# Mutations at the interface of a minibinder and a YhcH/YjgK/YiaL protein

The target is a YhcH/YjgK/YiaL family protein from Candidatus Scalindua sp. Its binding site spans several strands and neighbouring loops that mix charged, polar and hydrophobic side chains. The binder is an 85-residue helical miniprotein. All structures and binding effects described here are computational predictions, not laboratory measurements.

Target sequence: MIIDRVEYCGCYPYGSAWNRAFTFLRTVTPNSEETKYEIQGDDIHAIISSYNTKEPHKFEAHREYVDIQCILEGQELIESTTLNELAVDIPYDSEKDVAFYLKSDSWKTISHLLPGIFIVFFPHDAHMPGVSVGDSPAFVKKVVVKIKAELLRL

Starting binder sequence: GDDDDIDFDFEAYAEGVYDLDDLDYLLYDRIFVFAYKVGRIIKKFKEEGGKNPEEFLKKIEKEFKRFFKFLKFLEERRRKLEEEQ

Co-folded model of the target and the binder:
């Protein structure tokens, strides 16, 4: 996984798909429409949504797409570890490109996602988004850019 | 159209934070988000002195349409889960 300030996206040599993703991300604001955006058909698309943060829950991972996640409003914690540290809970669904995993006592990273920060999850990165920073649920608006994993292979 | 919004709602929940089989929590979350957004639209309209009533009504209508599409999804999902038992 990668976590960095959006201003440093140019430090990552992932090619044209990466550059298209960040060109799109520079256009979004807290007022952007909550819908699906086609950046390059389904190969590169984005979803803007909002939700309430919650207590720690399940890890998820994707096989076909890499996630680039940015907060537009609010904040959240995201827990992450490598996929090999976890036991499967819900098997892979190819229509949704997702599988779910049980929490474990293995190592993990806890990232504080704020406006101006991006985080990247590759297929081997299990992640648990939307965890409350404080003691109470809070509103979050988030953009997720999805890039077909093969488009990022060097 | 209405079908475009349905597809968006599925992806938002699949990408998000939620088990689509925990329907009570999913409903709770969507009610919270709906109330929060409607509250902000009303607040902005009052702060602007009510100058743009058509824009206000359009934004309110959009939030209600999105919420009712979610309720239809919730009903269908509940029926499918009951059939799997």
């Amino acid at each position: 996984m990668i976590i960095d300030r959006v201003e440093y996206c140019g430090c990552y040599p992932y090619g044209s798909a990466w550059n298209r993703a960040f060109t799109f991300l520079r256009t979004v604001t807290p007022n952007s429409e909550e819908t699906k955006y086609e950046i390059q058909g389904d190969d590169i698309h984005a979803i803007i949504s909002s939700y309430n943060t919650k207590e720690p829950h399940k890890f998820e991972a994707h096989r076909e797409y890499v996630d680039i996640q940015c907060i537009l409003e609010g904040q959240e914690l995201i827990e992450s570890t490598t996929l090999n540290e976890l036991a499967v809970d819900i098997p892979y669904d190819s229509e949704k490109d997702v599988a779910f995993y049980l929490k474990s006592d293995s190592w993990k990273t806890i990232s504080h996602l704020l406006p101006g920060i991006f985080i990247v999850f590759f297929p081997h990165d299990a992640h648990m988004p939307g965890v409350s920073v404080g003691d109470s649920p809070a509103f979050v608006k988030k953009v997720v850019v999805k890039i077909k994993a093969e488009l990022l292979r060097l | 159209g209405d079908d475009d919004d349905i597809d968006f709602d599925f992806e938002a929940y699949a990408e998000g934070v939620y088990d689509l089989d925990d329907l009570d929590y999913l409903l709770y979350d969507r009610i919270f988000v709906f109330a929060y957004k409607v509250g902000r639209i009303i607040k902005k309209f009052k702060e602007e002195g009510g100058k743009n009533p058509e824009e206000f009504l359009k934004k309110i209508e959009k939030e209600f349409k999105r919420f009712f599409k979610f309720l239809k999804f919730l009903e269908e999902r509940r029926r499918k889960l009951e059939e799997e038992q």

Each variant mutates the working design, the best so far, and is compared with it. Mutations are dropped unless stated otherwise.

## The binder's helices and the target's strands

Gly16Tyr replaces a helix 1 glycine that has no steady target contact. The variant performs on a par with the working design in silico. The pose shifts and the tyrosine packs against target Phe100, with no net benefit.

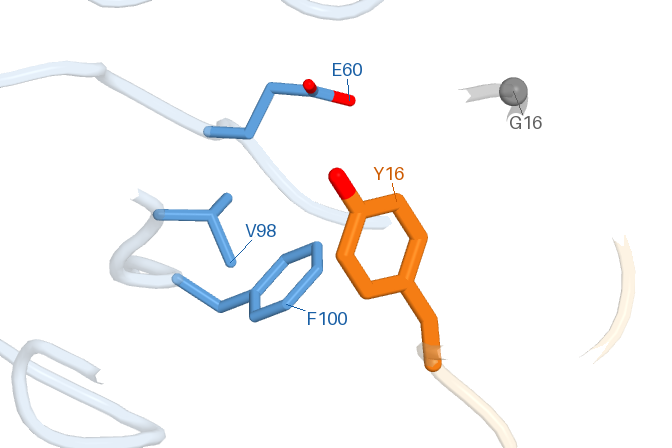
Gly16Tyr near target Glu60, Val98 and Phe100, with the old binder laid onto the new pose (old side chain gray, new orange, target blue). Here and below, any dashes link polar atoms that lie close in one sampled model; the text counts only contacts that most of the models share.

Lys37Glu reverses the charge of a helix 2 lysine that pairs with target Glu34, hydrogen-bonds to Ser50 and rests on Phe139. It underperforms severely in silico. No reliable binding mode emerges, probably because a salt bridge gives way to repulsion between carboxylates.

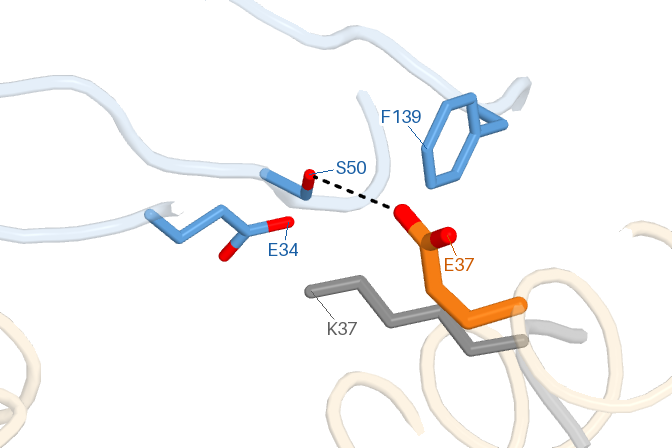
Lys37Glu with target Glu34, Ser50 and Phe139.

Leu20Gln and Lys62Arg together alter a helix 2 leucine that grazes target Lys96 and a helix 3 lysine paired with target Glu33. Predicted performance is essentially unchanged. In a shifted pose, Gln20 lies against that Lys96, while Arg62 preserves the positive charge and the salt bridge.

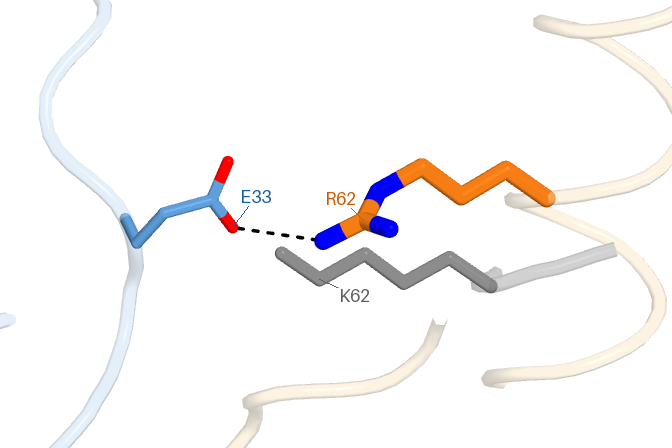
Lys62Arg with target Glu33.

Leu20Ile changes only the leucine that brushes target Lys96. This variant ties with the working design in silico. The isoleucine makes no steady contact, suggesting that position 20 is peripheral.

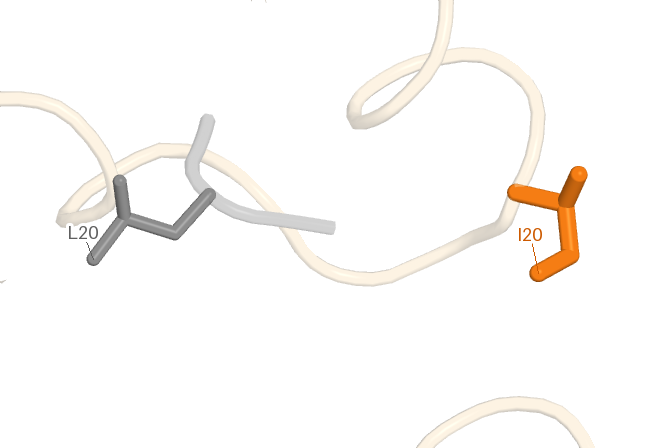
Leu20Ile, with the old binder laid onto the new pose and no target residue close enough to draw.

Asp29Leu removes a helix 2 carboxylate that hydrogen-bonds to the backbone of target Asn52. In silico, the variant underperforms by a wide margin. It has no dependable pose, plausibly because leucine's side chain cannot satisfy that backbone group.

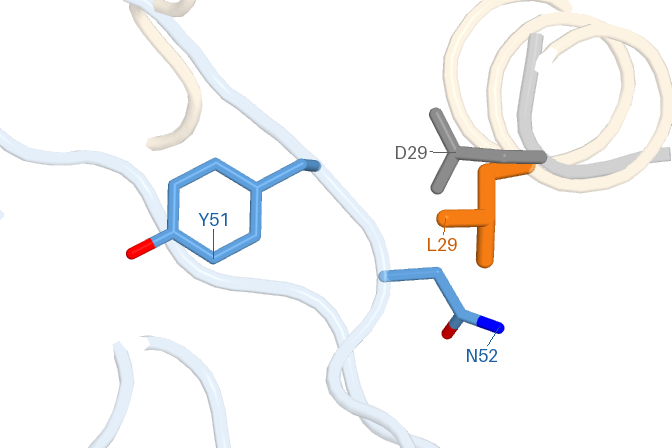
Asp29Leu near target Tyr51 and Asn52, with the variant laid onto the earlier pose.

Asp7Lys reverses a helix 1 charge that has no steady target partner. It outperforms the working design in silico and is carried forward. Lys7 also lacks a partner, but the pose shifts: binder Phe8 meets target Lys36, and binder Tyr13 engages target Ser49 and the Ser50 backbone. The benefit appears indirect, and the contacts do not reveal its cause.

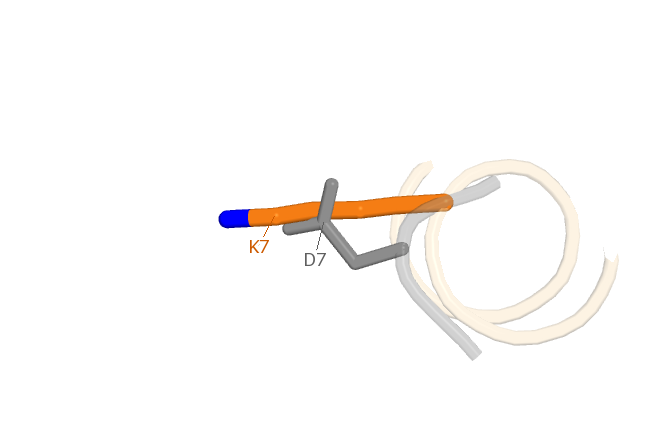
Asp7Lys, with no target residue close enough to draw.

Arg40Tyr and Lys62Glu replace binder residues that form salt bridges with target Glu73 and Glu33, respectively. The pair heavily underperforms in silico. No credible complex is predicted. Losing both positive charges is a likely cause, though their contributions cannot be separated.

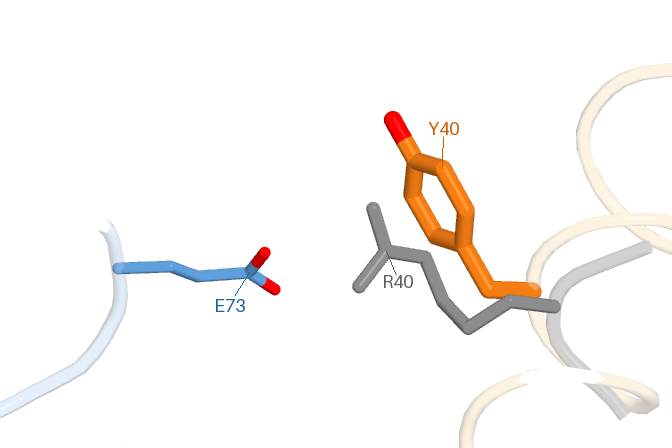
Arg40Tyr with target Glu73.

Asp29Asn neutralizes the aspartate that lies against target Tyr51 and bonds to the Asn52 backbone. The variant greatly underperforms in silico, and its placement becomes uncertain. Since asparagine is nearly the same size, the carboxylate's charge or its two acceptor oxygens probably matter.

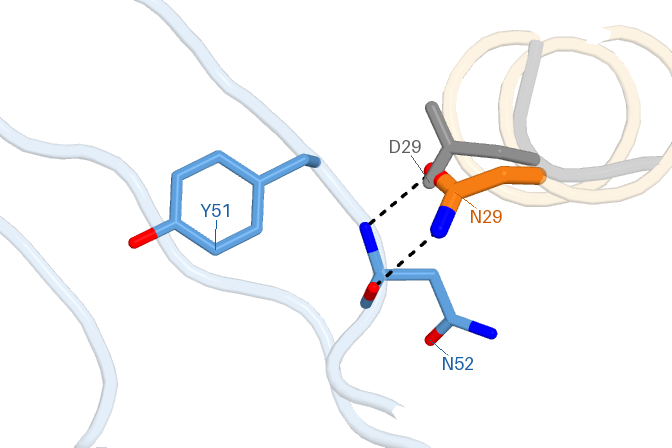
Asp29Asn with target Tyr51 and Asn52.

## Aromatic contacts and their neighbours

Tyr18Gln removes a ring in the binder's loop that sits on target Ile90 and Phe100. It underperforms sharply in silico. The complex has no well-defined arrangement, perhaps because a flexible polar chain covers this hydrophobic patch poorly.

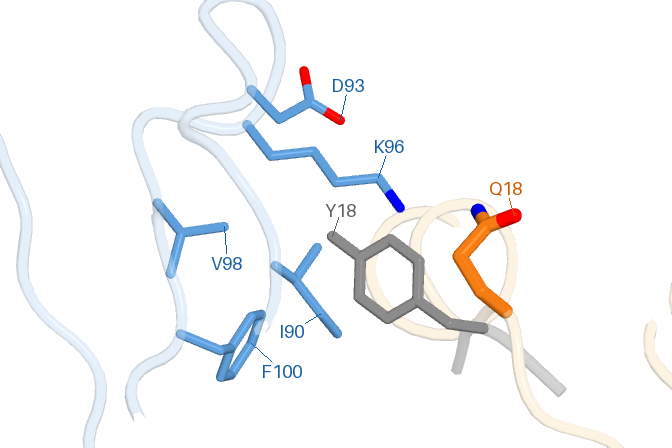
Tyr18Gln near target Ile90, Asp93, Lys96, Val98 and Phe100, with the variant laid onto the earlier pose.

Phe8Glu replaces a helix 1 ring packed against target Glu34, Thr35, Lys36 and Ile47. The variant underperforms in silico. Glu8 holds no steady contact, and binder Glu15 loses its backbone hydrogen bond to target Lys96. A carboxylate is probably ill suited to packing so near the target's Glu34.

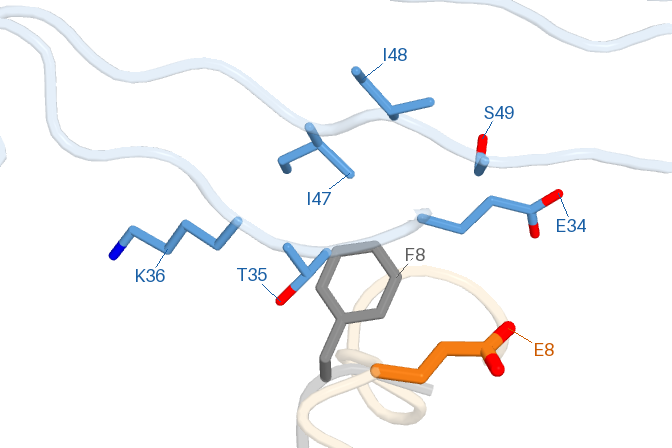
Phe8Glu with target Glu34, Thr35, Lys36, Ile47, Ile48 and Ser49.

Tyr25His and Phe32Asn shrink two helix 2 aromatics that lean on target Lys54 and Asn52, respectively. Together they underperform by a large margin in silico. His25 loses steady contact and Asn32 only skims its partner. Reduced packing likely contributes, but neither mutation can be singled out.

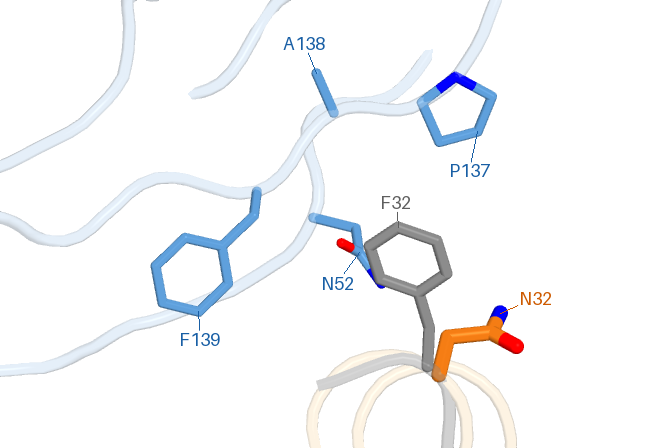
Phe32Asn with target Asn52, Pro137, Ala138 and Phe139.

Tyr36Arg alters a helix 2 tyrosine that hydrogen-bonds to target Glu73 and packs on Phe139. In silico it underperforms substantially. Arginine keeps both partners, even forming a salt bridge, but the pose shifts and binder Glu15 and Tyr18 lose contact with target Lys96 and Ile90, respectively. The rigid ring may help position the whole binder.

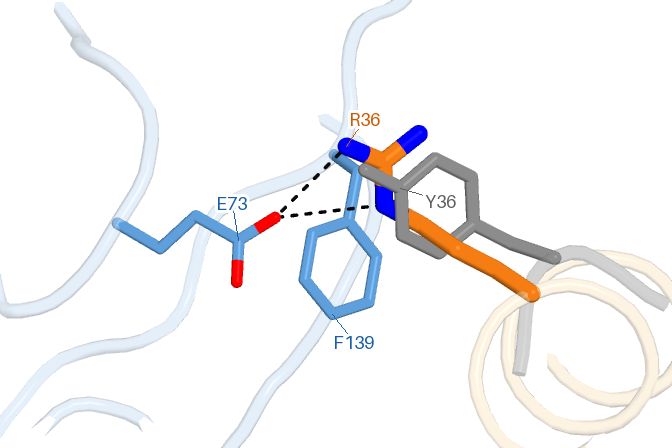
Tyr36Arg with target Glu73 and Phe139.

Tyr25Asp and Val33Asp replace the tyrosine on target Lys54 and a helix 2 valine nestled against target Tyr51 and Phe139. The variant drastically underperforms in silico and yields no trustworthy pose. Lost packing and a charge placed between aromatic rings could both be responsible.

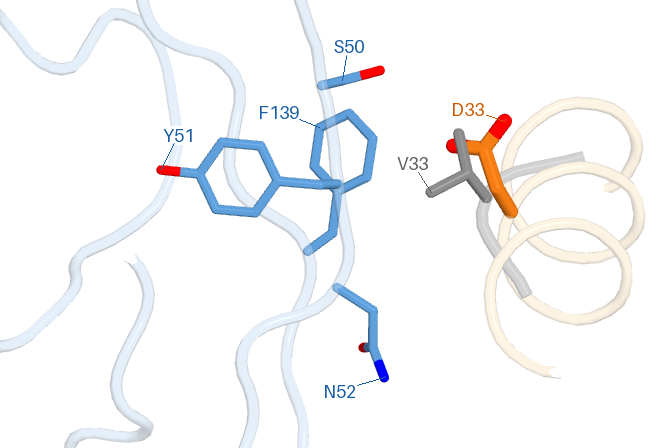
Val33Asp near target Ser50, Tyr51, Asn52 and Phe139, with the variant laid onto the earlier pose.

Val33Thr and Lys37Tyr change that same valine and the lysine that engages target Glu34, Ser50 and Phe139. This combination strongly underperforms in silico. In a shifted pose, both new residues touch target Phe139, with Thr33 hydrogen-bonding to target Asn52 and Tyr37 to target Glu34. These bonds seem not to make up for the lost salt bridge and Tyr51 packing, although neither mutation is isolated.

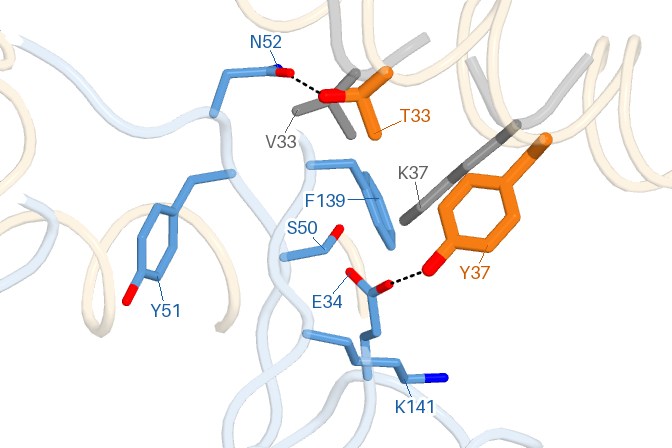
Lys37Tyr and Val33Thr with target Glu34, Ser50, Tyr51, Asn52, Phe139 and Lys141.

## Around target Ser50, Asn52 and Glu60

Arg30Gln shortens and neutralizes a helix 2 residue bonded to the backbone of target Ser50. It outperforms the working design in silico and is retained. Glutamine keeps the hydrogen bond, so the charge appears dispensable. Helix 1 also trades contacts: Phe8 lets go of target residues 34 to 36, while Lys7, Asp9 and Ala12 reach target Thr35, Lys36 and Ile47, respectively. Which change brings the gain is unclear.

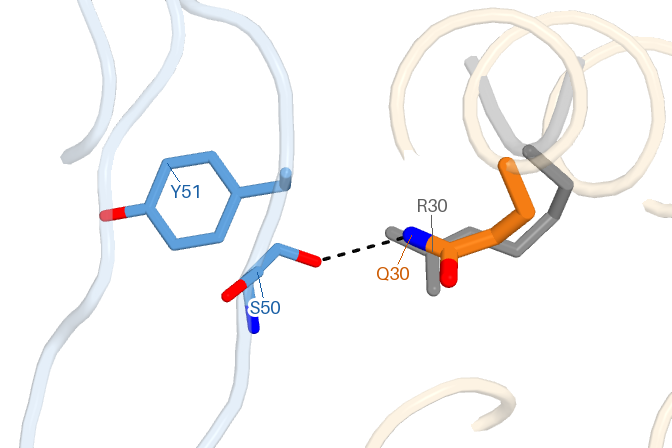
Arg30Gln with target Ser50 and Tyr51.

Glu15Leu is combined with Asp29Asn. Binder Glu15 sits near the like charge of target Glu60, packs on Val98 and bonds through its backbone to Lys96. Binder Asp29 touches target Tyr51 and now bonds to both the backbone and side chain of Asn52. The variant underperforms badly in silico. The pose shifts, with Leu15 against target Lys96 and Val98 and Asn29 keeping only part of the hydrogen-bond network. The earlier Asp29Asn result makes that mutation the likelier cause.

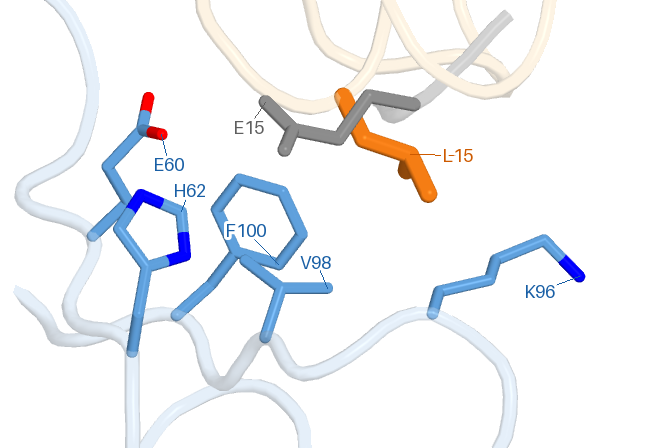
Glu15Leu with target Glu60, His62, Lys96, Val98 and Phe100.

Glu15Leu and Gly16Tyr replace the glutamate near target Glu60 and the glycine that just reaches target Phe100. The pair outperforms the working design in silico, and both mutations are kept. Leu15 packs on target Lys96 and Val98, while Tyr16 rests on target Phe100 and Glu60, hydrogen-bonding to the latter. Gly16Tyr alone was neutral in an earlier design, so removing the neighbouring negative charge may help it here, but neither mutation is tested alone in this background.

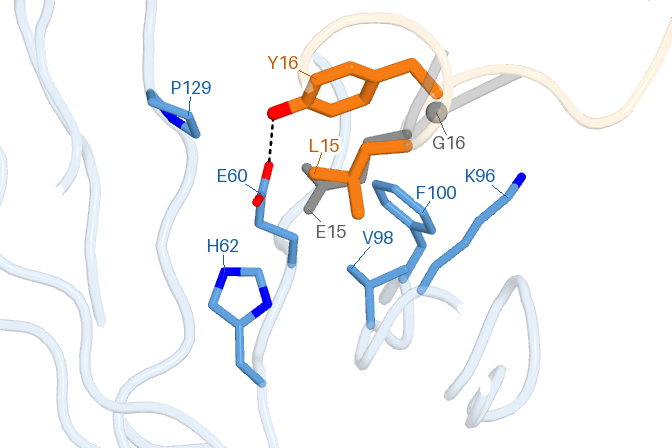
Glu15Leu and Gly16Tyr with target Glu60, His62, Lys96, Val98, Phe100 and Pro129.

Asp29Asn, applied to this new working design, again alters the residue that touches target Tyr51 and hydrogen-bonds to Asn52. The variant underperforms in silico. Asn29 still bonds to the target's Asn52 backbone but loses the other hydrogen bonds and the Tyr51 contact. This again suggests that an amide is an incomplete substitute for the carboxylate.

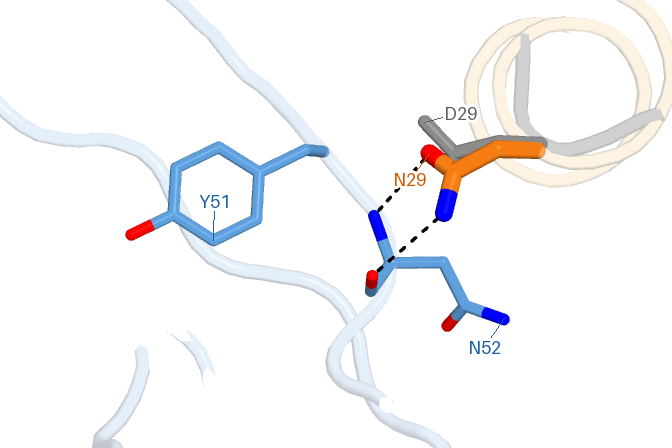
Asp29Asn with target Tyr51 and Asn52.

## The resulting interface

The best design carries Asp7Lys, Glu15Leu, Gly16Tyr and Arg30Gln. It far outperforms the starting binder in silico, and its interface is predicted with confidence.

Final binder sequence: GDDDDIKFDFEAYALYVYDLDDLDYLLYDQIFVFAYKVGRIIKKFKEEGGKNPEEFLKKIEKEFKRFFKFLKFLEERRRKLEEEQ

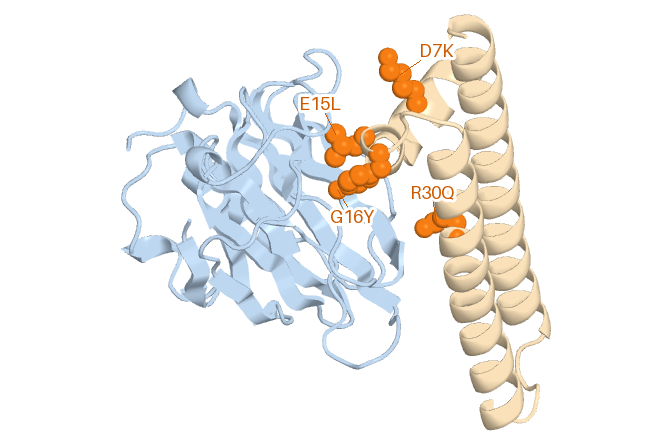
The final complex, with the target pale blue, the binder pale orange and side chains that differ from the start as orange spheres.

The predictions favor a binder anchored through helix 2, with a carboxylate at position 29 for target Asn52, a positive charge at 37 for target Glu34, and tyrosine at 36 for target Glu73 and Phe139. A neutral hydrogen-bonding side chain at 30 suffices for the target's Ser50 backbone. Evidence from paired mutations, which is less direct, supports aromatics at 25 and 32, a small hydrophobe at 33 and arginine at 40.

Along helix 1 and the following loop, the predictions favor Leu15 and Tyr16 together against target Lys96, Val98, Glu60 and Phe100, with Tyr18 covering target Ile90 and Phe100. Phenylalanine is preferred over glutamate at 8, and lysine over aspartate at 7, the latter for no evident reason. They disfavor acids facing the target's glutamates, polar replacements for packed aromatic rings, and loss of the Asp29 carboxylate, even to asparagine.